# Mutating a minibinder against a DUF458 domain-containing protein

The target is a DUF458 domain-containing protein from unclassified bacteria: MLEGFRLANGLYLHKEELLKEIESFILADDDFYYKVMVGTDSENYEKKVEFISVIALHRIGRGGRFFWKKNIINKPLALYDRLWQEAILSLNISKELLYELNKKNLLFEFELHLDLGTNGKSNSTVREIINLIKSYGFEVKTKPFSYAASKVADKLF

The starting design is a 67-residue minibinder: NDDEEDIDFFLDFSFEFAVMAIFEGKEDKVKDILKELGENENITEEQKKKLFKKIYKVMRKYGMKLV

A model of the two together, with the target as the first chain:
Amino acid sequence: MLEGFRLANGLYLHKEELLKEIESFILADDDFYYKVMVGTDSENYEKKVEFISVIALHRIGRGGRFFWKKNIINKPLALYDRLWQEAILSLNISKELLYELNKKNLLFEFELHLDLGTNGKSNSTVREIINLIKSYGFEVKTKPFSYAASKVADKLF
Amino acid sequence: NDDEEDIDFFLDFSFEFAVMAIFEGKEDKVKDILKELGENENITEEQKKKLFKKIYKVMRKYGMKLV
């Protein structure tokens, strides 16, 4: 789940390098509070769907960084399947990331961002996705308060 | 909402967005980012100049020129 992430400039990071970049960012200044955010967004094209997963770091009051990974499925997906795949990608990244970061005695808050609108919260699929994510103990943010994946992905699609 | 609590977060993400767009060769996205930054009323002209300088340096590195 943590292989294939890139810096904004496209430089590929191995899992260990990604974790060191995150650790270094959080440890650079302990006068700040930190937030780590994970989200995935997608776009259908004629013969494929692209997923962009984002790990975003926020040094509250002093800046931020992000890392991104693209996954491609070589066929289009219906909306239901895309929404579930976005959620599953974010969940699996979040589980592995927290497992690795919690070993390092780092102080941060964690959020999982779902690219789901507030108008969709009463939708049965959206409710199922949110309930699944919450059952793993994650704090979930939806639109308009979720931004990590959508802002990054908009620049890549 | 123009009331971003964390101006440094906005500036850092704006730089990272620009870098990513430059790397991917998305000239239109870079132009949009530069326009939005220039029109932003919540950042100082000094902050704009520093950010534009950083972005233009990356553009030269990857061979991007905007007309």

The site spans target strands carrying H58, R62 to F66, W68 and K70, a loop around A8 to G10, and a helical stretch from Y147 to L156. The binder lays its first helix across this surface, with further contacts from the preceding loop and the second helix. All structures and binding changes here are computed, and none has been confirmed by measurement.

## Trial 1: K29D

Binder K29, in the second helix, hydrogen-bonds to the backbone of target D154. The grip of the K29D variant is predicted to loosen, so the starting design remains the current lead. No reliable pose emerges. Aspartate probably cannot replace lysine as a donor to the backbone, and it may also repel D154.

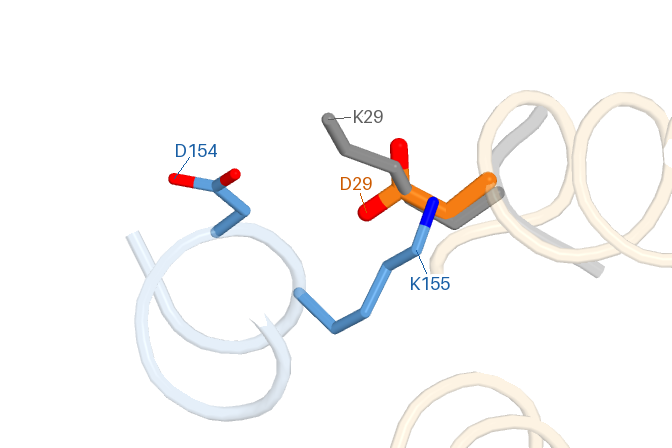
K29D near target D154 and K155, with the old side chain gray, the new one orange and target residues blue. In every panel, a dashed line is a polar contact in that particular model; some don't hold up in repeat predictions, and the text doesn't count them.

## Trial 2: M20E and N42D

Binder M20, in the first helix, packs against target A8, F66, W68, V152, K155 and L156, while N42, in a loop, makes no lasting contact. With both mutations, the modelled association deteriorates. The variant has no dependable placement. Burying a charge in a largely hydrophobic patch is the likely cost, though the mutations are not separated.

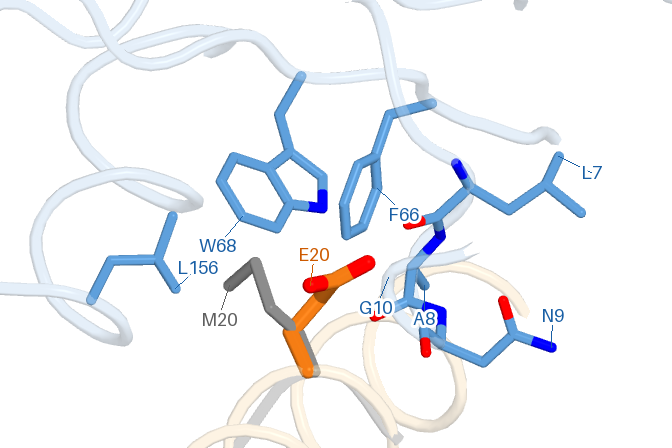
M20E, overlaid on the earlier pose, with target A8, F66, W68 and L156.

## Trial 3: M20V

The same methionine, on the patch around target F66, now becomes valine. The complex is predicted to form far more readily, and M20V becomes the current lead. V20 keeps target A8, F66 and L156. Binder E4 and F13 pick up target Y147, while the second helix loses contacts with D154 and K155. A compact hydrophobic side chain may let the first helix seat better.

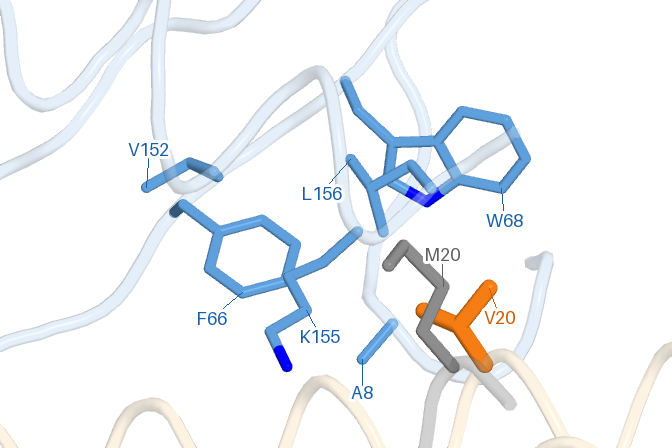
M20V with target A8, F66, W68, V152, K155 and L156.

## Trial 4: E24M

Binder E24, late in the first helix, only grazes target R6 and W68. Against the current lead, E24M is predicted to make a poorer binder and is set aside. Both M24 and binder F23 now pack on W68, so the contacts alone do not explain the loss. An acid may simply suit this basic neighborhood better.

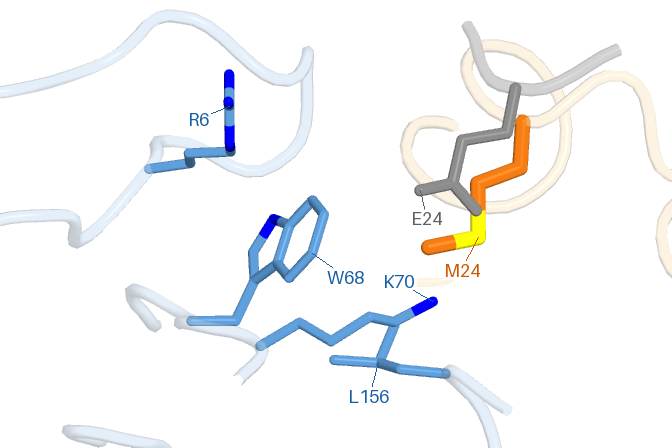
E24M with target R6, W68, K70 and L156.

## Trial 5: V19I and E24Y

Binder V19 rests on target A8 and N9, and E24 lies at the edge of R6 and W68. With V19I and E24Y in place, the binder falls far short of the current lead in the prediction. No convincing pose is found. Added bulk or the lost acid could be responsible.

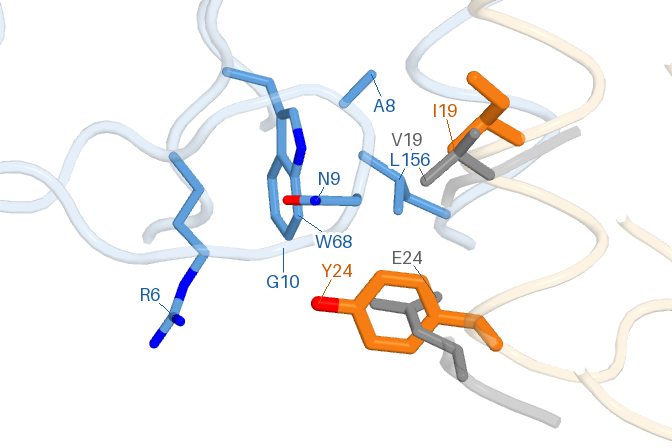
V19I and E24Y with target R6, A8, N9, G10, W68 and L156.

## Trial 6: V19E

This time only binder V19, against target A8 and N9, changes. The predicted grip tightens, and V19E joins M20V in the current lead. E19 packs on the same residues, but its neighbors gain: V20 makes a backbone hydrogen bond with target A8, F23 packs on W68, and E24 forms a salt bridge with K70. Glutamate favors a helix more than valine does, which may help this end settle.

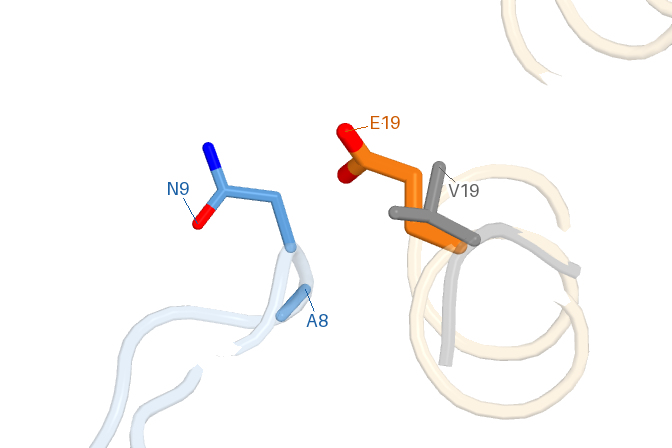
V19E beside target A8 and N9.

## Trial 7: E19S

Serine replaces the new binder E19, which lies along target A8 and N9. The computed association weakens, and glutamate stays. S19 touches A8 alone, suggesting that it is too short to cover this part of the loop.

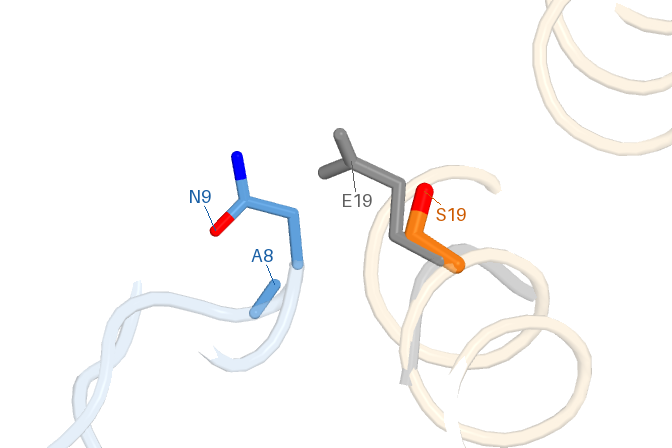
E19S beside target A8 and N9.

## Trial 8: E24L

Binder E24 now pairs with target K70. If it becomes leucine, the complex is expected to form far less readily. L24 finds no stable partner, and hydrogen bonds from binder D3 to target H58 and from binder K29 to the K155 backbone also disappear. Together with E24M, this suggests that the position needs charge more than hydrophobic surface.

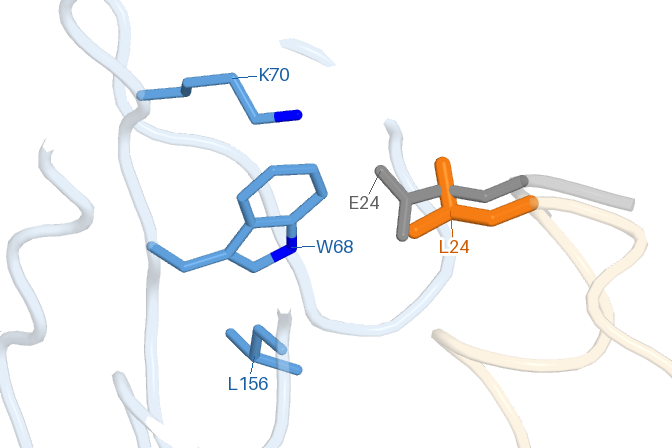
E24L with target W68, K70 and L156.

## Trial 9: F23M

Binder F23, in the first helix, packs on target N9, G10 and W68. Against the current lead, F23M is predicted to give a much poorer binder. It cannot be placed with confidence. Methionine is hydrophobic too, so the flat, rigid ring is probably what matters here.

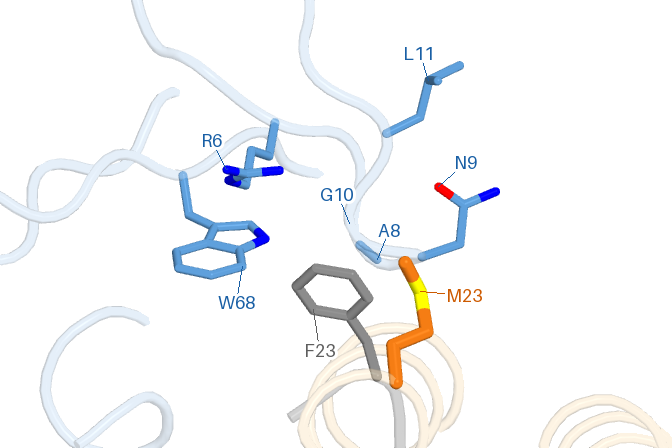
F23M, overlaid on the earlier pose, with target N9, G10 and W68.

## Trial 10: F23D

The same binder ring, between target G10 and W68, is exchanged for aspartate. With F23D in place, the binder badly underperforms the current lead in the calculation. No firm pose results. A short, charged side chain presumably leaves that surface uncovered.

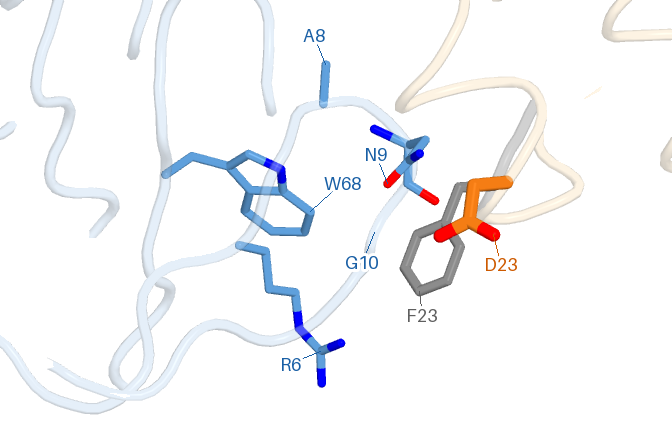
F23D, overlaid on the earlier pose, with target R6, N9, G10 and W68.

## Trial 11: E19V and F23E

Binder E19, on target A8 and N9, reverts to valine, while F23, on N9, G10 and W68, becomes glutamate. The predicted grip loosens sharply, with no trustworthy pose. Valine was already the weaker choice at 19, and losing the ring probably compounds that.

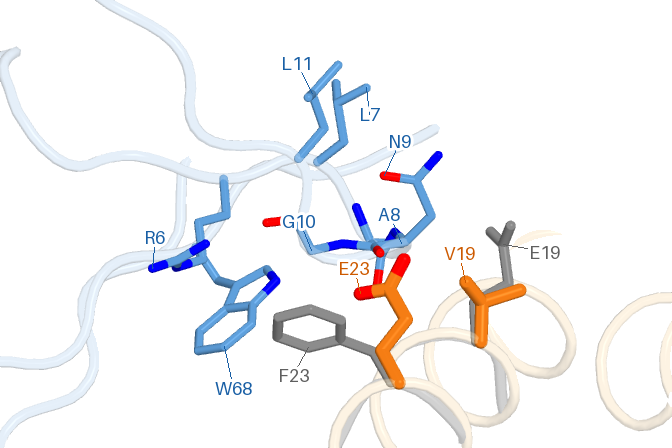
E19V and F23E, overlaid on the earlier pose, with target A8, N9, G10 and W68.

## Trial 12: D6Q and K26S

Both are binder loop residues. D6 hydrogen-bonds to target H58 and the backbone of G61 and R62; K26 bonds to the F157 backbone but sits near the like charge of K70. With D6Q and K26S, the modelled association deteriorates greatly. The pose becomes uncertain. Either set of hydrogen bonds could be the important loss.

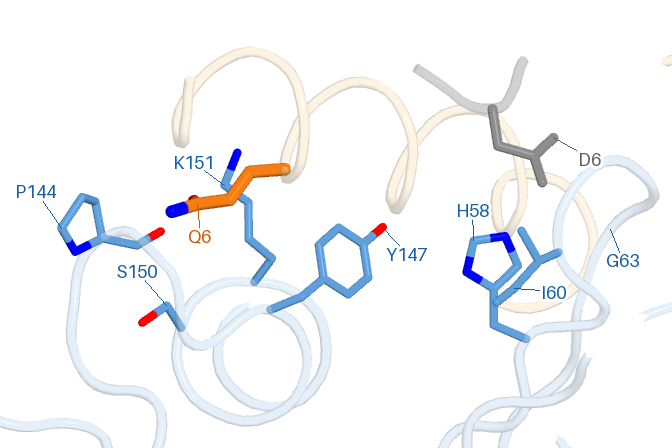
D6Q, overlaid on the earlier pose, with target H58, I60, G63 and Y147.

## Trial 13: D12N

Binder D12, in the first helix, hydrogen-bonds to the backbone of target G64. If it becomes asparagine, the complex is predicted to form much less readily. No reliable pose remains. The shape hardly changes, which points to the charge: a carboxylate is the stronger acceptor, and target R62 is nearby.

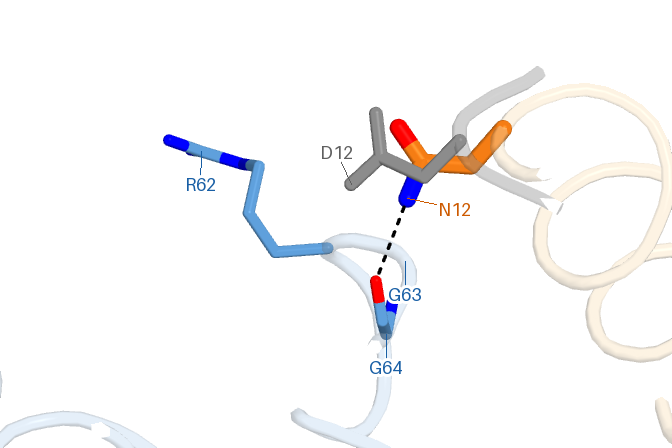
D12N with target R62, G63 and G64.

## Trial 14: D12H and F17E

Binder D12 holds the target G64 backbone, and F17 packs on F66, V152 and K155. Against the current lead, this pair is predicted to leave a far poorer binder. Its placement is unresolved. Removing the acid at 12 was costly before, and a charge at 17 may add to the damage.

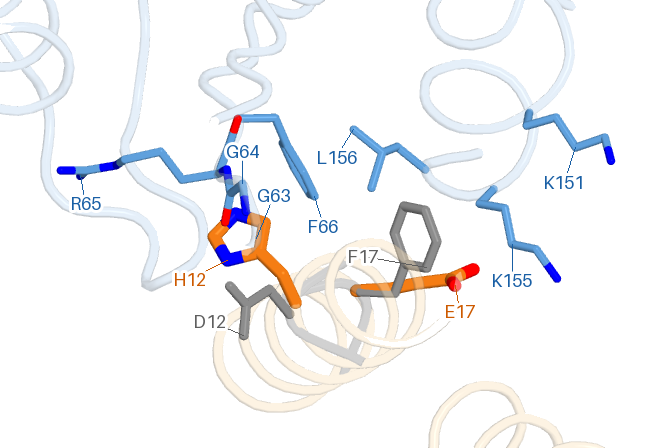
D12H and F17E, overlaid on the earlier pose, with target G64, F66, K155 and L156.

## Trial 15: E27K

Binder E27, in the second helix, has no persistent contact with the target. With E27K in place, the binder is predicted to outperform the current lead, and the mutation is kept. K27 makes no lasting contact either, so the interface offers no explanation. An effect within this acidic binder is possible.

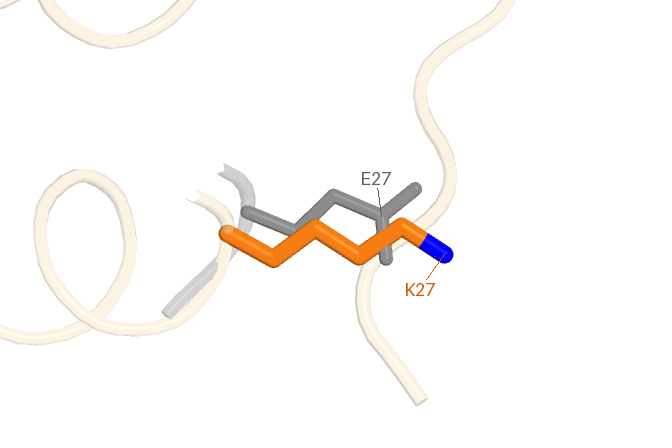
E27K, with no target residue close enough to be drawn.

## Trial 16: E36R

Binder E36, also in the second helix, forms a salt bridge with target K155. The computed grip of E36R loosens greatly, so glutamate is retained. R36 has no steady partner, probably because an attraction to K155 has become a repulsion.

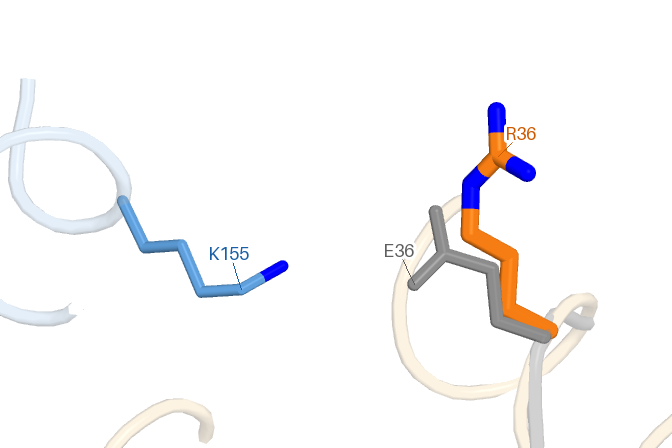
E36R near target K155.

## Trial 17: F13I and E16G

In the first helix, binder F13 packs on target A56, G64, R65, F66 and V152. E16 touches A8, R65 and F66 and hydrogen-bonds to the F66 backbone. With both mutations, the predicted association improves, giving a new current lead. I13 keeps R65 and F66, G16 only brushes A8 and F66, and binder D12 now packs on G64. Smaller side chains may let the helix sit closer to the strand, but neither mutation can be credited alone.

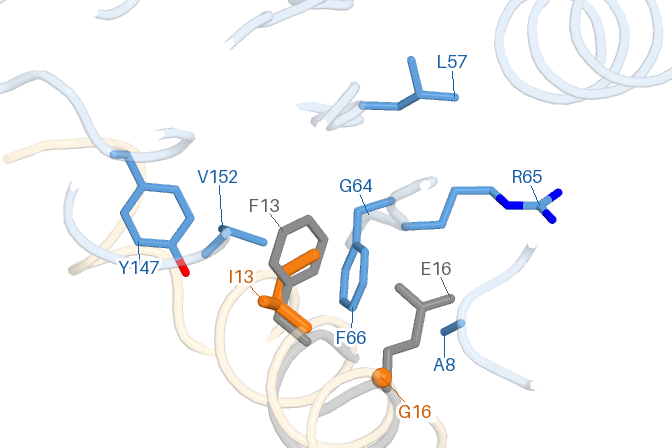
F13I and E16G with target A8, G64, R65, F66 and V152.

## Trial 18: F23K

Binder F23 now covers target R6, N9, G10 and W68. If it becomes lysine, the complex is expected to form far less readily, and the mutation is dropped. K23 only hydrogen-bonds to the N9 backbone, and distant contacts from binder D3 and E4 are lost. A polar bond apparently cannot replace the ring's packing.

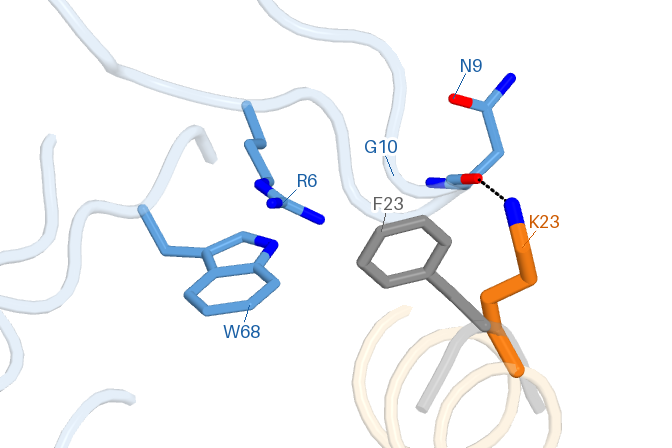
F23K with target R6, N9, G10 and W68.

## What this target wants

The best design comes from trial 17 and carries F13I, E16G, V19E, M20V and E27K: NDDEEDIDFFLDISFGFAEVAIFEGKKDKVKDILKELGENENITEEQKKKLFKKIYKVMRKYGMKLV

Its modelled interface is confident, and it is predicted to bind far better than the starting design.

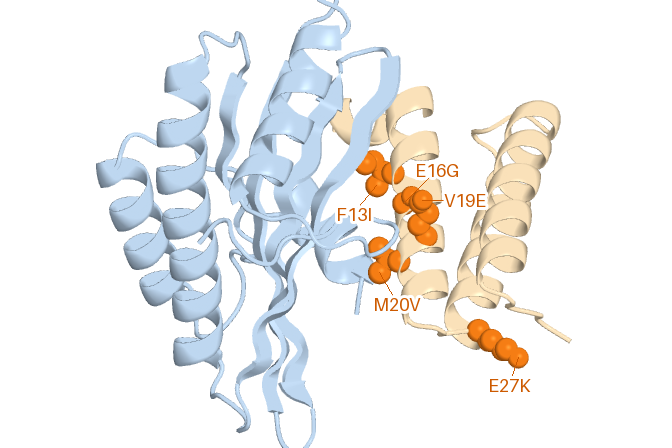
The final complex, with the target pale blue, the binder pale orange and the mutated side chains as orange spheres.

The predictions favor a hydrophobic face on the binder's first helix. F9 lies by target H58 and Y147, I13, F17 and V20 gather around F66, and F23 spans G10 and W68. Position 23 does best with its aromatic ring, 20 prefers valine to methionine, and smaller residues at 13 and 16 help as a pair.

Around that face, the predictions favor acids: binder D12 at the target G64 backbone, E19 along A8 and N9, E24 against K70 and E36 against K155. Binder D6 and K29 supply further hydrogen bonds, though D6 is never mutated alone. Lysine at 27 is favored for no visible reason.

The changes to avoid, by these predictions, are losing the ring at 23, neutralizing 12 or 24, shortening 19 to serine, reversing the charge at 29 or 36 and, less certainly, putting an acid at 17 or 20.